# Nanobody variants against phosphoribosyl-ATP pyrophosphatase

The target is phosphoribosyl-ATP pyrophosphatase from Planctomycetota.

Target sequence: MSEPQTVLTRLMATIEDRQANPSEKSYTSQLLAGGVAKIGAKITEEAAEVVEAAGEPGDAGREHLVREAADLVYHLLVMLAHRGSNLAEVEAELAHRFGISGLEEKAAR

Starting nanobody, numbered sequentially along the chain: QLQLVESGGGLVQAGGSMRLSCAASRNVIMDLMGWHRQAPGKQRELVAKIWFDLTDYADSVKGRFTISRDNTKNTVYLQMNSLKVEDTAVYYCAAFNTKTRKTYWGQGTQVTVSS

Folding the sequences together gives this model.
């Protein structure tokens, strides 16, 4: 369906473009070349920083959390691209759990 | 502490091209990097920004300017093509460090576009 393109959709596209057009000057290319081990280490690191930021008080803590979450999301998208998947497949999985398929399951009960 | 040093400015004829460089004193891979400019008598305005490989541009420079980065050199570039007299300004490199929430600025480099 035609939806306004979100920043996350734009970000996914730039990662896919870099995957198709690698450059040794690009961090994304370095992550993709390093594969699951390198990308996974960054995902784990950024997830820990999200948890730490979530424990910090006030607006400063909330702002820090958002920035750490953005870093985590970026690395998750790189992992999806590395394994030939994308943000749309993740969204479709969530929609399957809660959307039209859920209506059919609910009605059968 | 982060130091940003711009280079590459100077005089260029309208329609010409110029590339600005911004060398960072440390790793800026995770930072939101940007170029701003300030023309005489005007406020500083955002020209281009980059986070990882995601870029955005001011409407006035879209299609003419390209921001890029080289992580191996901790350097961000601004390629300026089809330059106009209106592009005359001091150009500043900026880094926003998302961990510390601090913004760092370079000293600026003059770009003068002559007709």

Every structure and binding effect described here is a computational prediction, not a measurement.

## CDR1 and CDR2

The first variant makes the replacement M30E in CDR1. The starting binder has no reliable placement on the target, so M30 has no assignable contacts. Binding under M30E is predicted to be roughly preserved, and the start remains the running best. The placement is still uncertain, so this says little about how a negative charge suits the site.

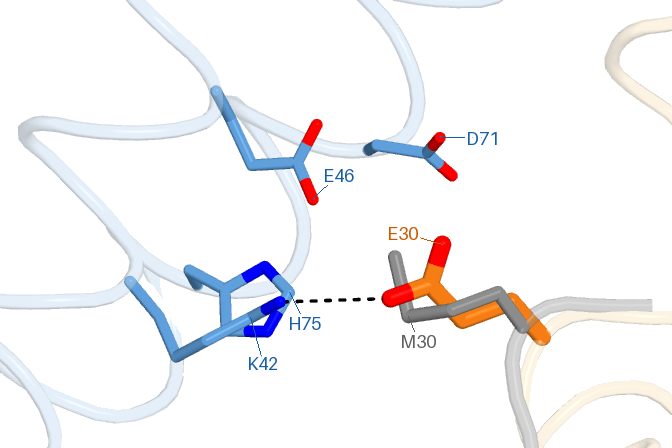
M30E near target K42, E46, D71 and H75, with the old side chain gray, the new one orange and target residues blue. Here and below, any dashes link polar atoms that lie close in one sampled model; only those that persist from model to model count as bonds in the text.

D53W exchanges a small CDR2 acid, whose partners are likewise uncertain, for a bulky aromatic. Carrying it, the binder is predicted to bind less well than the running best, so it is dropped. Neither version docks convincingly, and no contact can explain the loss.

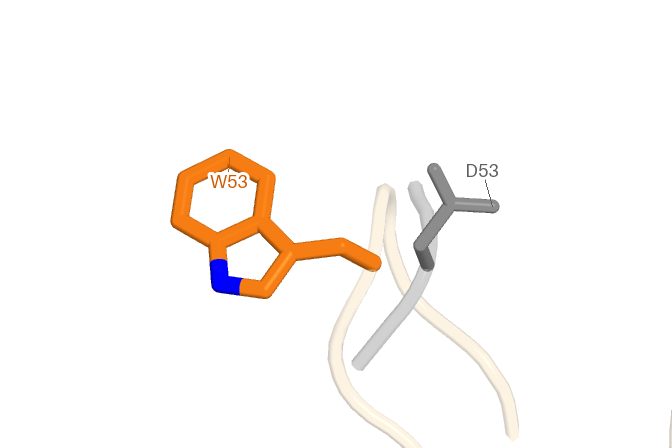
D53W, with the old binder laid onto the new pose and no target residue close enough to draw.

Next door, F52Y adds a hydroxyl to a CDR2 ring that also lacks defined contacts. The prediction is a probably neutral change, and F52 stays. This variant does settle into a pose, with Y52 against target Y27 and Y74 and hydrogen bonded to target D71. Plausible contacts alone do not guarantee a better outcome.

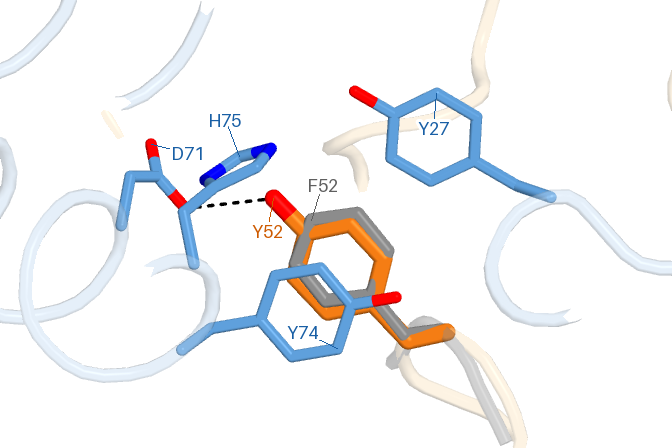
F52Y with target Y27, D71, Y74 and H75.

## Position 101 in CDR3

R101G removes a long, positive side chain from CDR3, again with no dependable starting contacts. Adding it is expected to make binding much tighter, and this variant becomes the running best. The binder now has a defined pose in which G101 just grazes target R67. The old arginine may have crowded or repelled R67, or glycine may allow a more suitable loop shape.

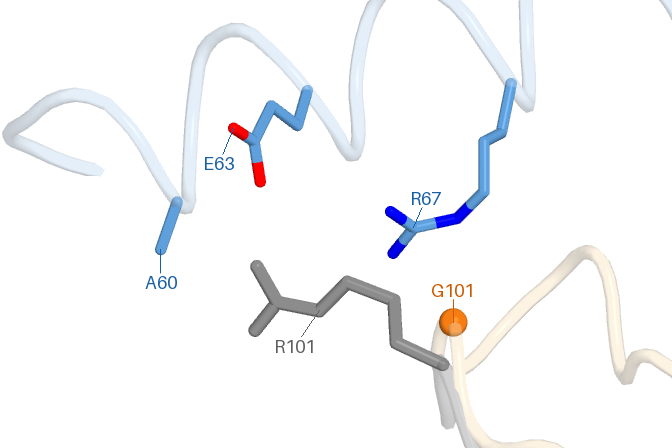
R101G with target A60, E63 and R67.

G101Y puts an aromatic ring where glycine only brushes target R67. Predicted binding is severely impaired, so G101 stays. Y101 lies against R67, and binder D56 gains a salt bridge to target R10. However, binder W51 loses target A70 and Y74, and binder L54 loses target L11. Bulk here seems to shift CDR2, and with both arginine and tyrosine far behind glycine, size or backbone freedom is a likelier explanation than charge alone.

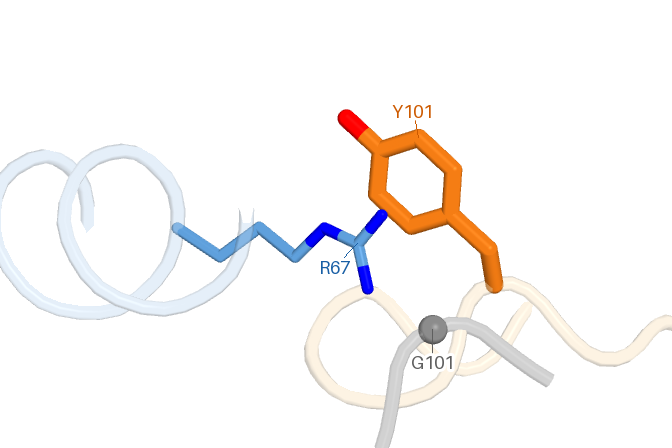
G101Y beside target R67.

## Loop residues near target charges

M30R places a positive charge in CDR1, where methionine now rests against target D71 and H75. With it, the binder is modelled as weaker than the running best, and M30 is kept. R30 forms salt bridges with target E45, E46 and D71 but also comes close to target K42. That repulsion, together with the cost of stripping water from a charged group, may outweigh the new pairings.

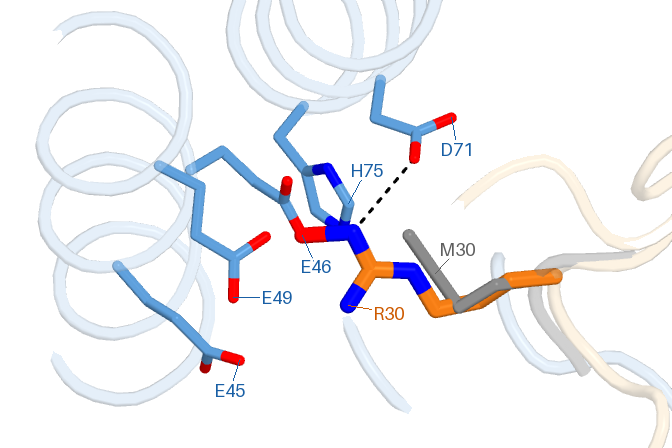
M30R with target E45, E46, E49, D71 and H75.

D53Q alters a CDR2 aspartate that forms a salt bridge with target R18 and hydrogen bonds with target S26 and T28. The computed result is probably a worse binder, and it is set aside. Q53 only skims those residues and target T14. The longer, neutral amide apparently cannot reproduce what a short carboxylate does in this polar site.

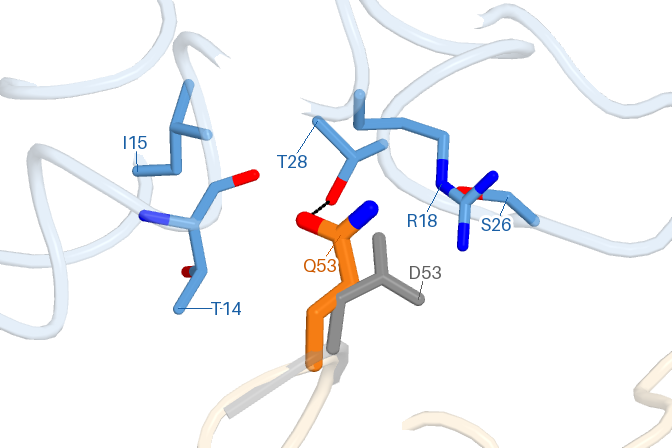
D53Q with target T14, I15, R18, S26 and T28.

In CDR3, F96E substitutes an acid for a ring that leans on target R67. The replacement is expected to weaken binding and is not kept. E96 makes no lasting contact with the target. A flat ring probably offers this arginine a useful packing surface, whereas an opposite charge helps little unless it is positioned to pair.

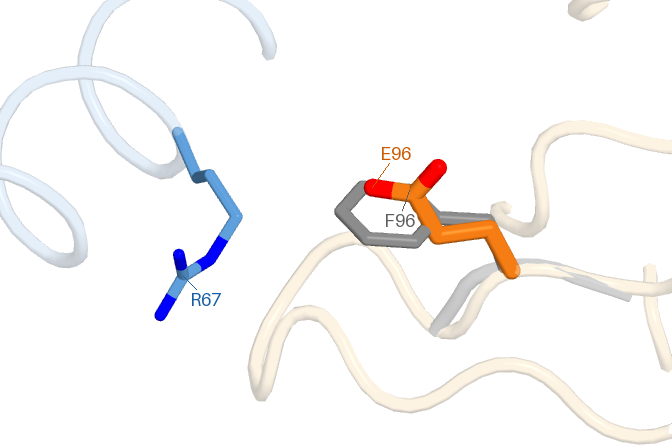
F96E beside target R67.

K99Q neutralizes a CDR3 lysine that forms salt bridges with target E46, E49, E68 and D71, lies along E68, and makes backbone hydrogen bonds to target H64 and R67. Binding is predicted to be impaired, so K99 stays. Q99 keeps the backbone bond to R67 and hydrogen bonds to E68 and D71, but the salt bridges and the H64 bond are gone. Such an acidic patch likely needs a full positive charge.

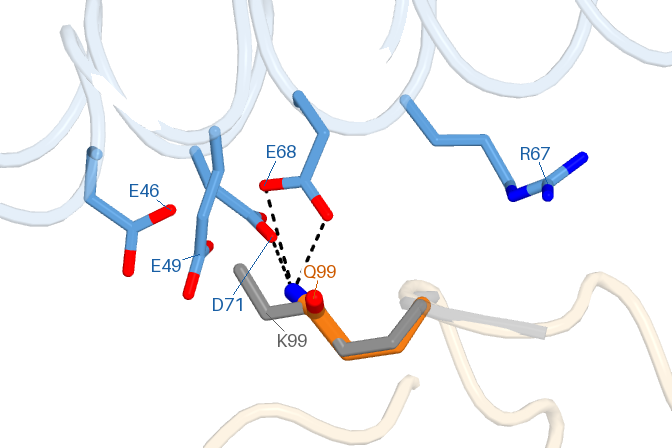
K99Q with target E46, E49, R67, E68 and D71.

## Hydrophobic side chains in CDR2 and CDR1

W51Q puts a smaller, polar residue in place of a CDR2 tryptophan that sits against target A70, D71 and Y74. Carrying it, the binder improves in predicted binding, and W51Q joins R101G in the running best. Q51 hardly reaches D71. Elsewhere, binder M30 gains contact with target Y27 and binder D56 pairs with target R10, while binder D53 loses its hydrogen bond to target T28. Removing the large ring plausibly lets the neighboring residues seat better.

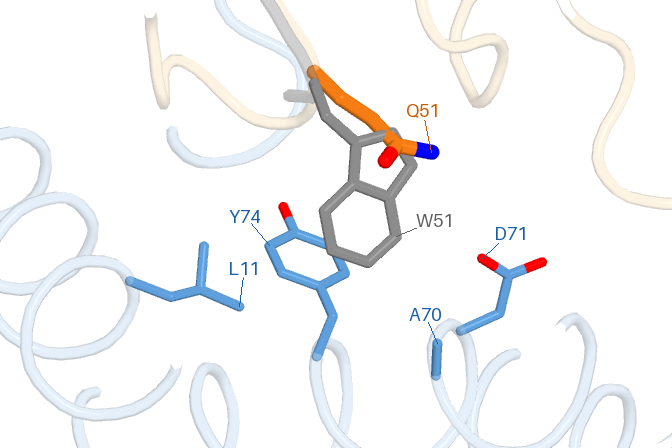
W51Q with target L11, A70, D71 and Y74.

L54E introduces an acid where a CDR2 leucine lies against target R10. This is expected to make binding much weaker, and L54 is retained. The variant can no longer be placed reliably, so its contacts are unknown. One possibility is that the position is too sheltered for a charge, with leucine covering the nonpolar stem of the arginine.

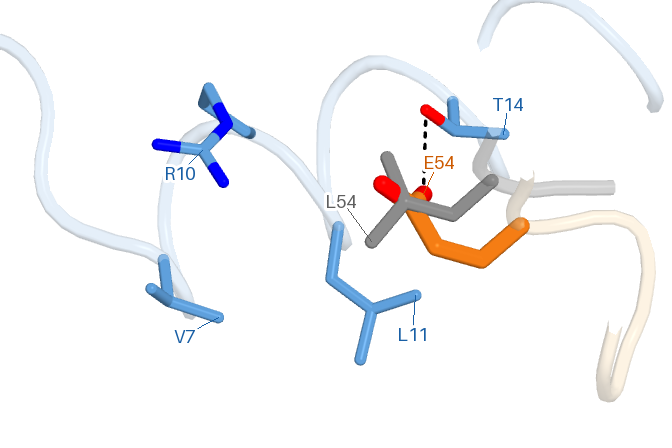
L54E with target V7, R10, L11 and T14.

I29A trims a CDR1 side chain that contacts target Y27. The prediction points to a better binder, so I29A is carried forward with W51Q and R101G. A29 still touches Y27, and the contacts do not explain the gain. A methyl group may simply fit beside the ring more easily than a branched chain.

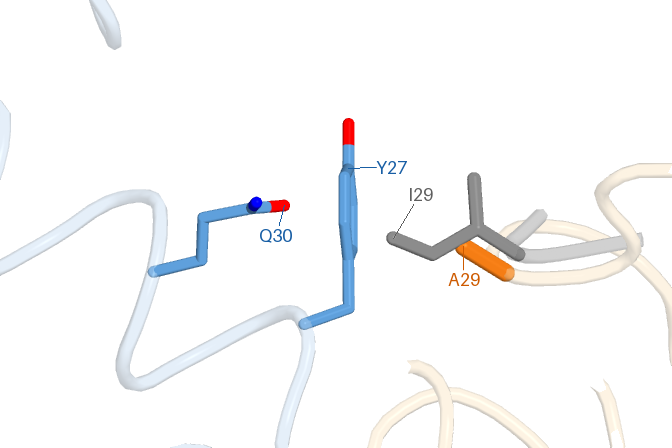
I29A with target Y27 and Q30.

## CDR2 positions 51 to 53

D53N keeps the shape but removes the charge of the aspartate, which in the running best pairs with target R18 and hydrogen bonds to target S26. Modelled binding is greatly impaired, and D53 stays. N53 rests against R18 without a salt bridge and hydrogen bonds to target T28 instead, while binder framework residue D70 gains a salt bridge to target K25. Because size hardly changes, the lost charge is the likely cause.

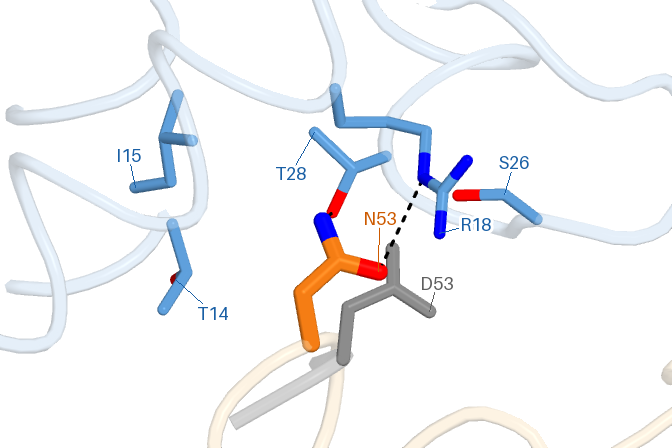
D53N with target T14, I15, R18, S26 and T28.

D53Q returns on the current background, replacing the same partner of target R18 and S26. With it, the binder falls far below the running best in predicted binding, and the replacement is dropped. Q53 keeps a hydrogen bond to S26 and contacts target T14, R18 and T28, but forms no salt bridge. Binder T55 and D56 also lose their bonds to target R10, and binder N71 loses a hydrogen bond to the backbone of target K25. This suggests that the aspartate helps position a wider stretch of the interface.

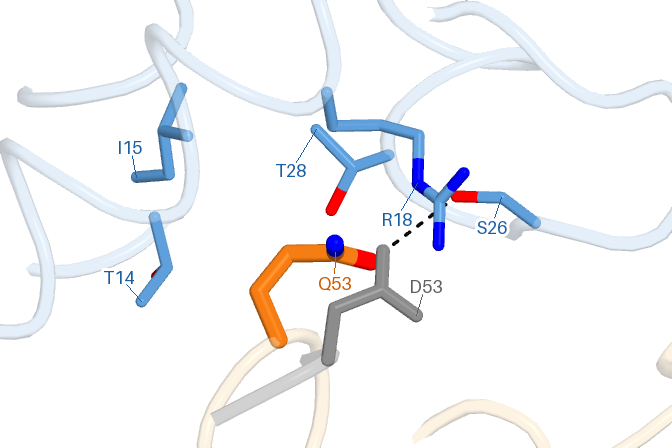
D53Q among target T14, I15, R18, S26 and T28.

F52V shrinks the ring that contacts target Y27 and Y74 to a short, branched side chain. By prediction this is probably a worse binder, so F52 remains. V52 reaches only Y74, which binder M30 now touches as well. Since tyrosine was tolerated here on the starting background, an aromatic ring's reach to both target tyrosines seems to be what matters.

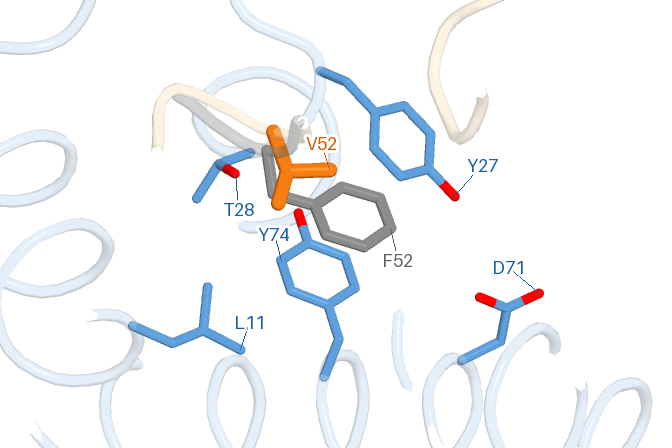
F52V with target L11, Y27, T28, D71 and Y74.

Q51R puts a long, positive side chain where glutamine makes only glancing contact with target D71. Adding it is predicted to weaken binding, and Q51 is kept. R51 forms a salt bridge with D71, and binder T98 gains contact with target R67, so the contacts alone do not account for the loss. Both arginine and tryptophan trail glutamine, which suggests that large side chains fit poorly here.

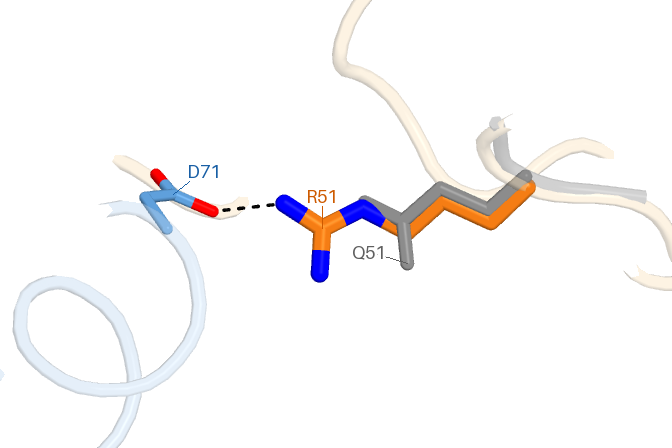
Q51R beside target D71.

## The whole interface

The best design overall carries I29A, W51Q and R101G. It is predicted to bind far better than the start, with a confidently modelled interface.

Final sequence: QLQLVESGGGLVQAGGSMRLSCAASRNVAMDLMGWHRQAPGKQRELVAKIQFDLTDYADSVKGRFTISRDNTKNTVYLQMNSLKVEDTAVYYCAAFNTKTGKTYWGQGTQVTVSS

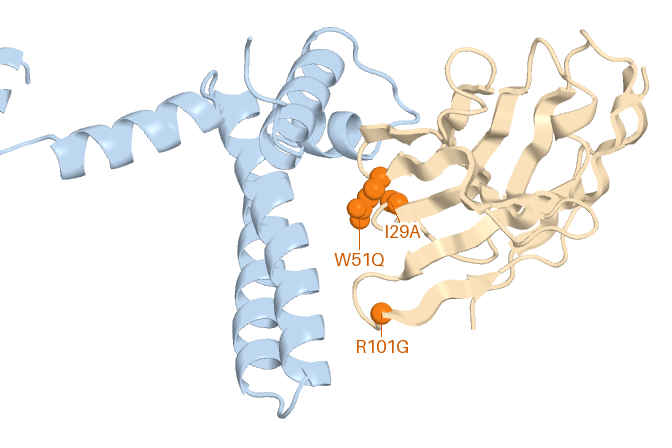
The final complex, with the target pale blue, the binder pale orange and side chains that differ from the start as orange spheres.

The predictions favor a binder with well-placed charges: a short acid at position 53 for target R18 and S26, and a lysine at 99 for target E46, E49, E68 and D71. For packing, they favor an aromatic ring at 52 against target Y27 and Y74, phenylalanine at 96 against target R67, leucine at 54 against target R10 and L11, and methionine at 30 against target Y27, D71 and H75.

Supporting contacts, untested by replacement, link binder T55 and D56 to target R10, binder T98 to target R67 and D71, and binder framework residues D70 and N71 to target K25.

Around these, the predictions favor less bulk: alanine at 29, glutamine at 51 and especially glycine at 101. They disfavor large side chains at 51 or 101, neutralizing 53 or 99, and trading the packing at 30, 54 or 96 for a charge, even where an opposite charge lies close by on the target.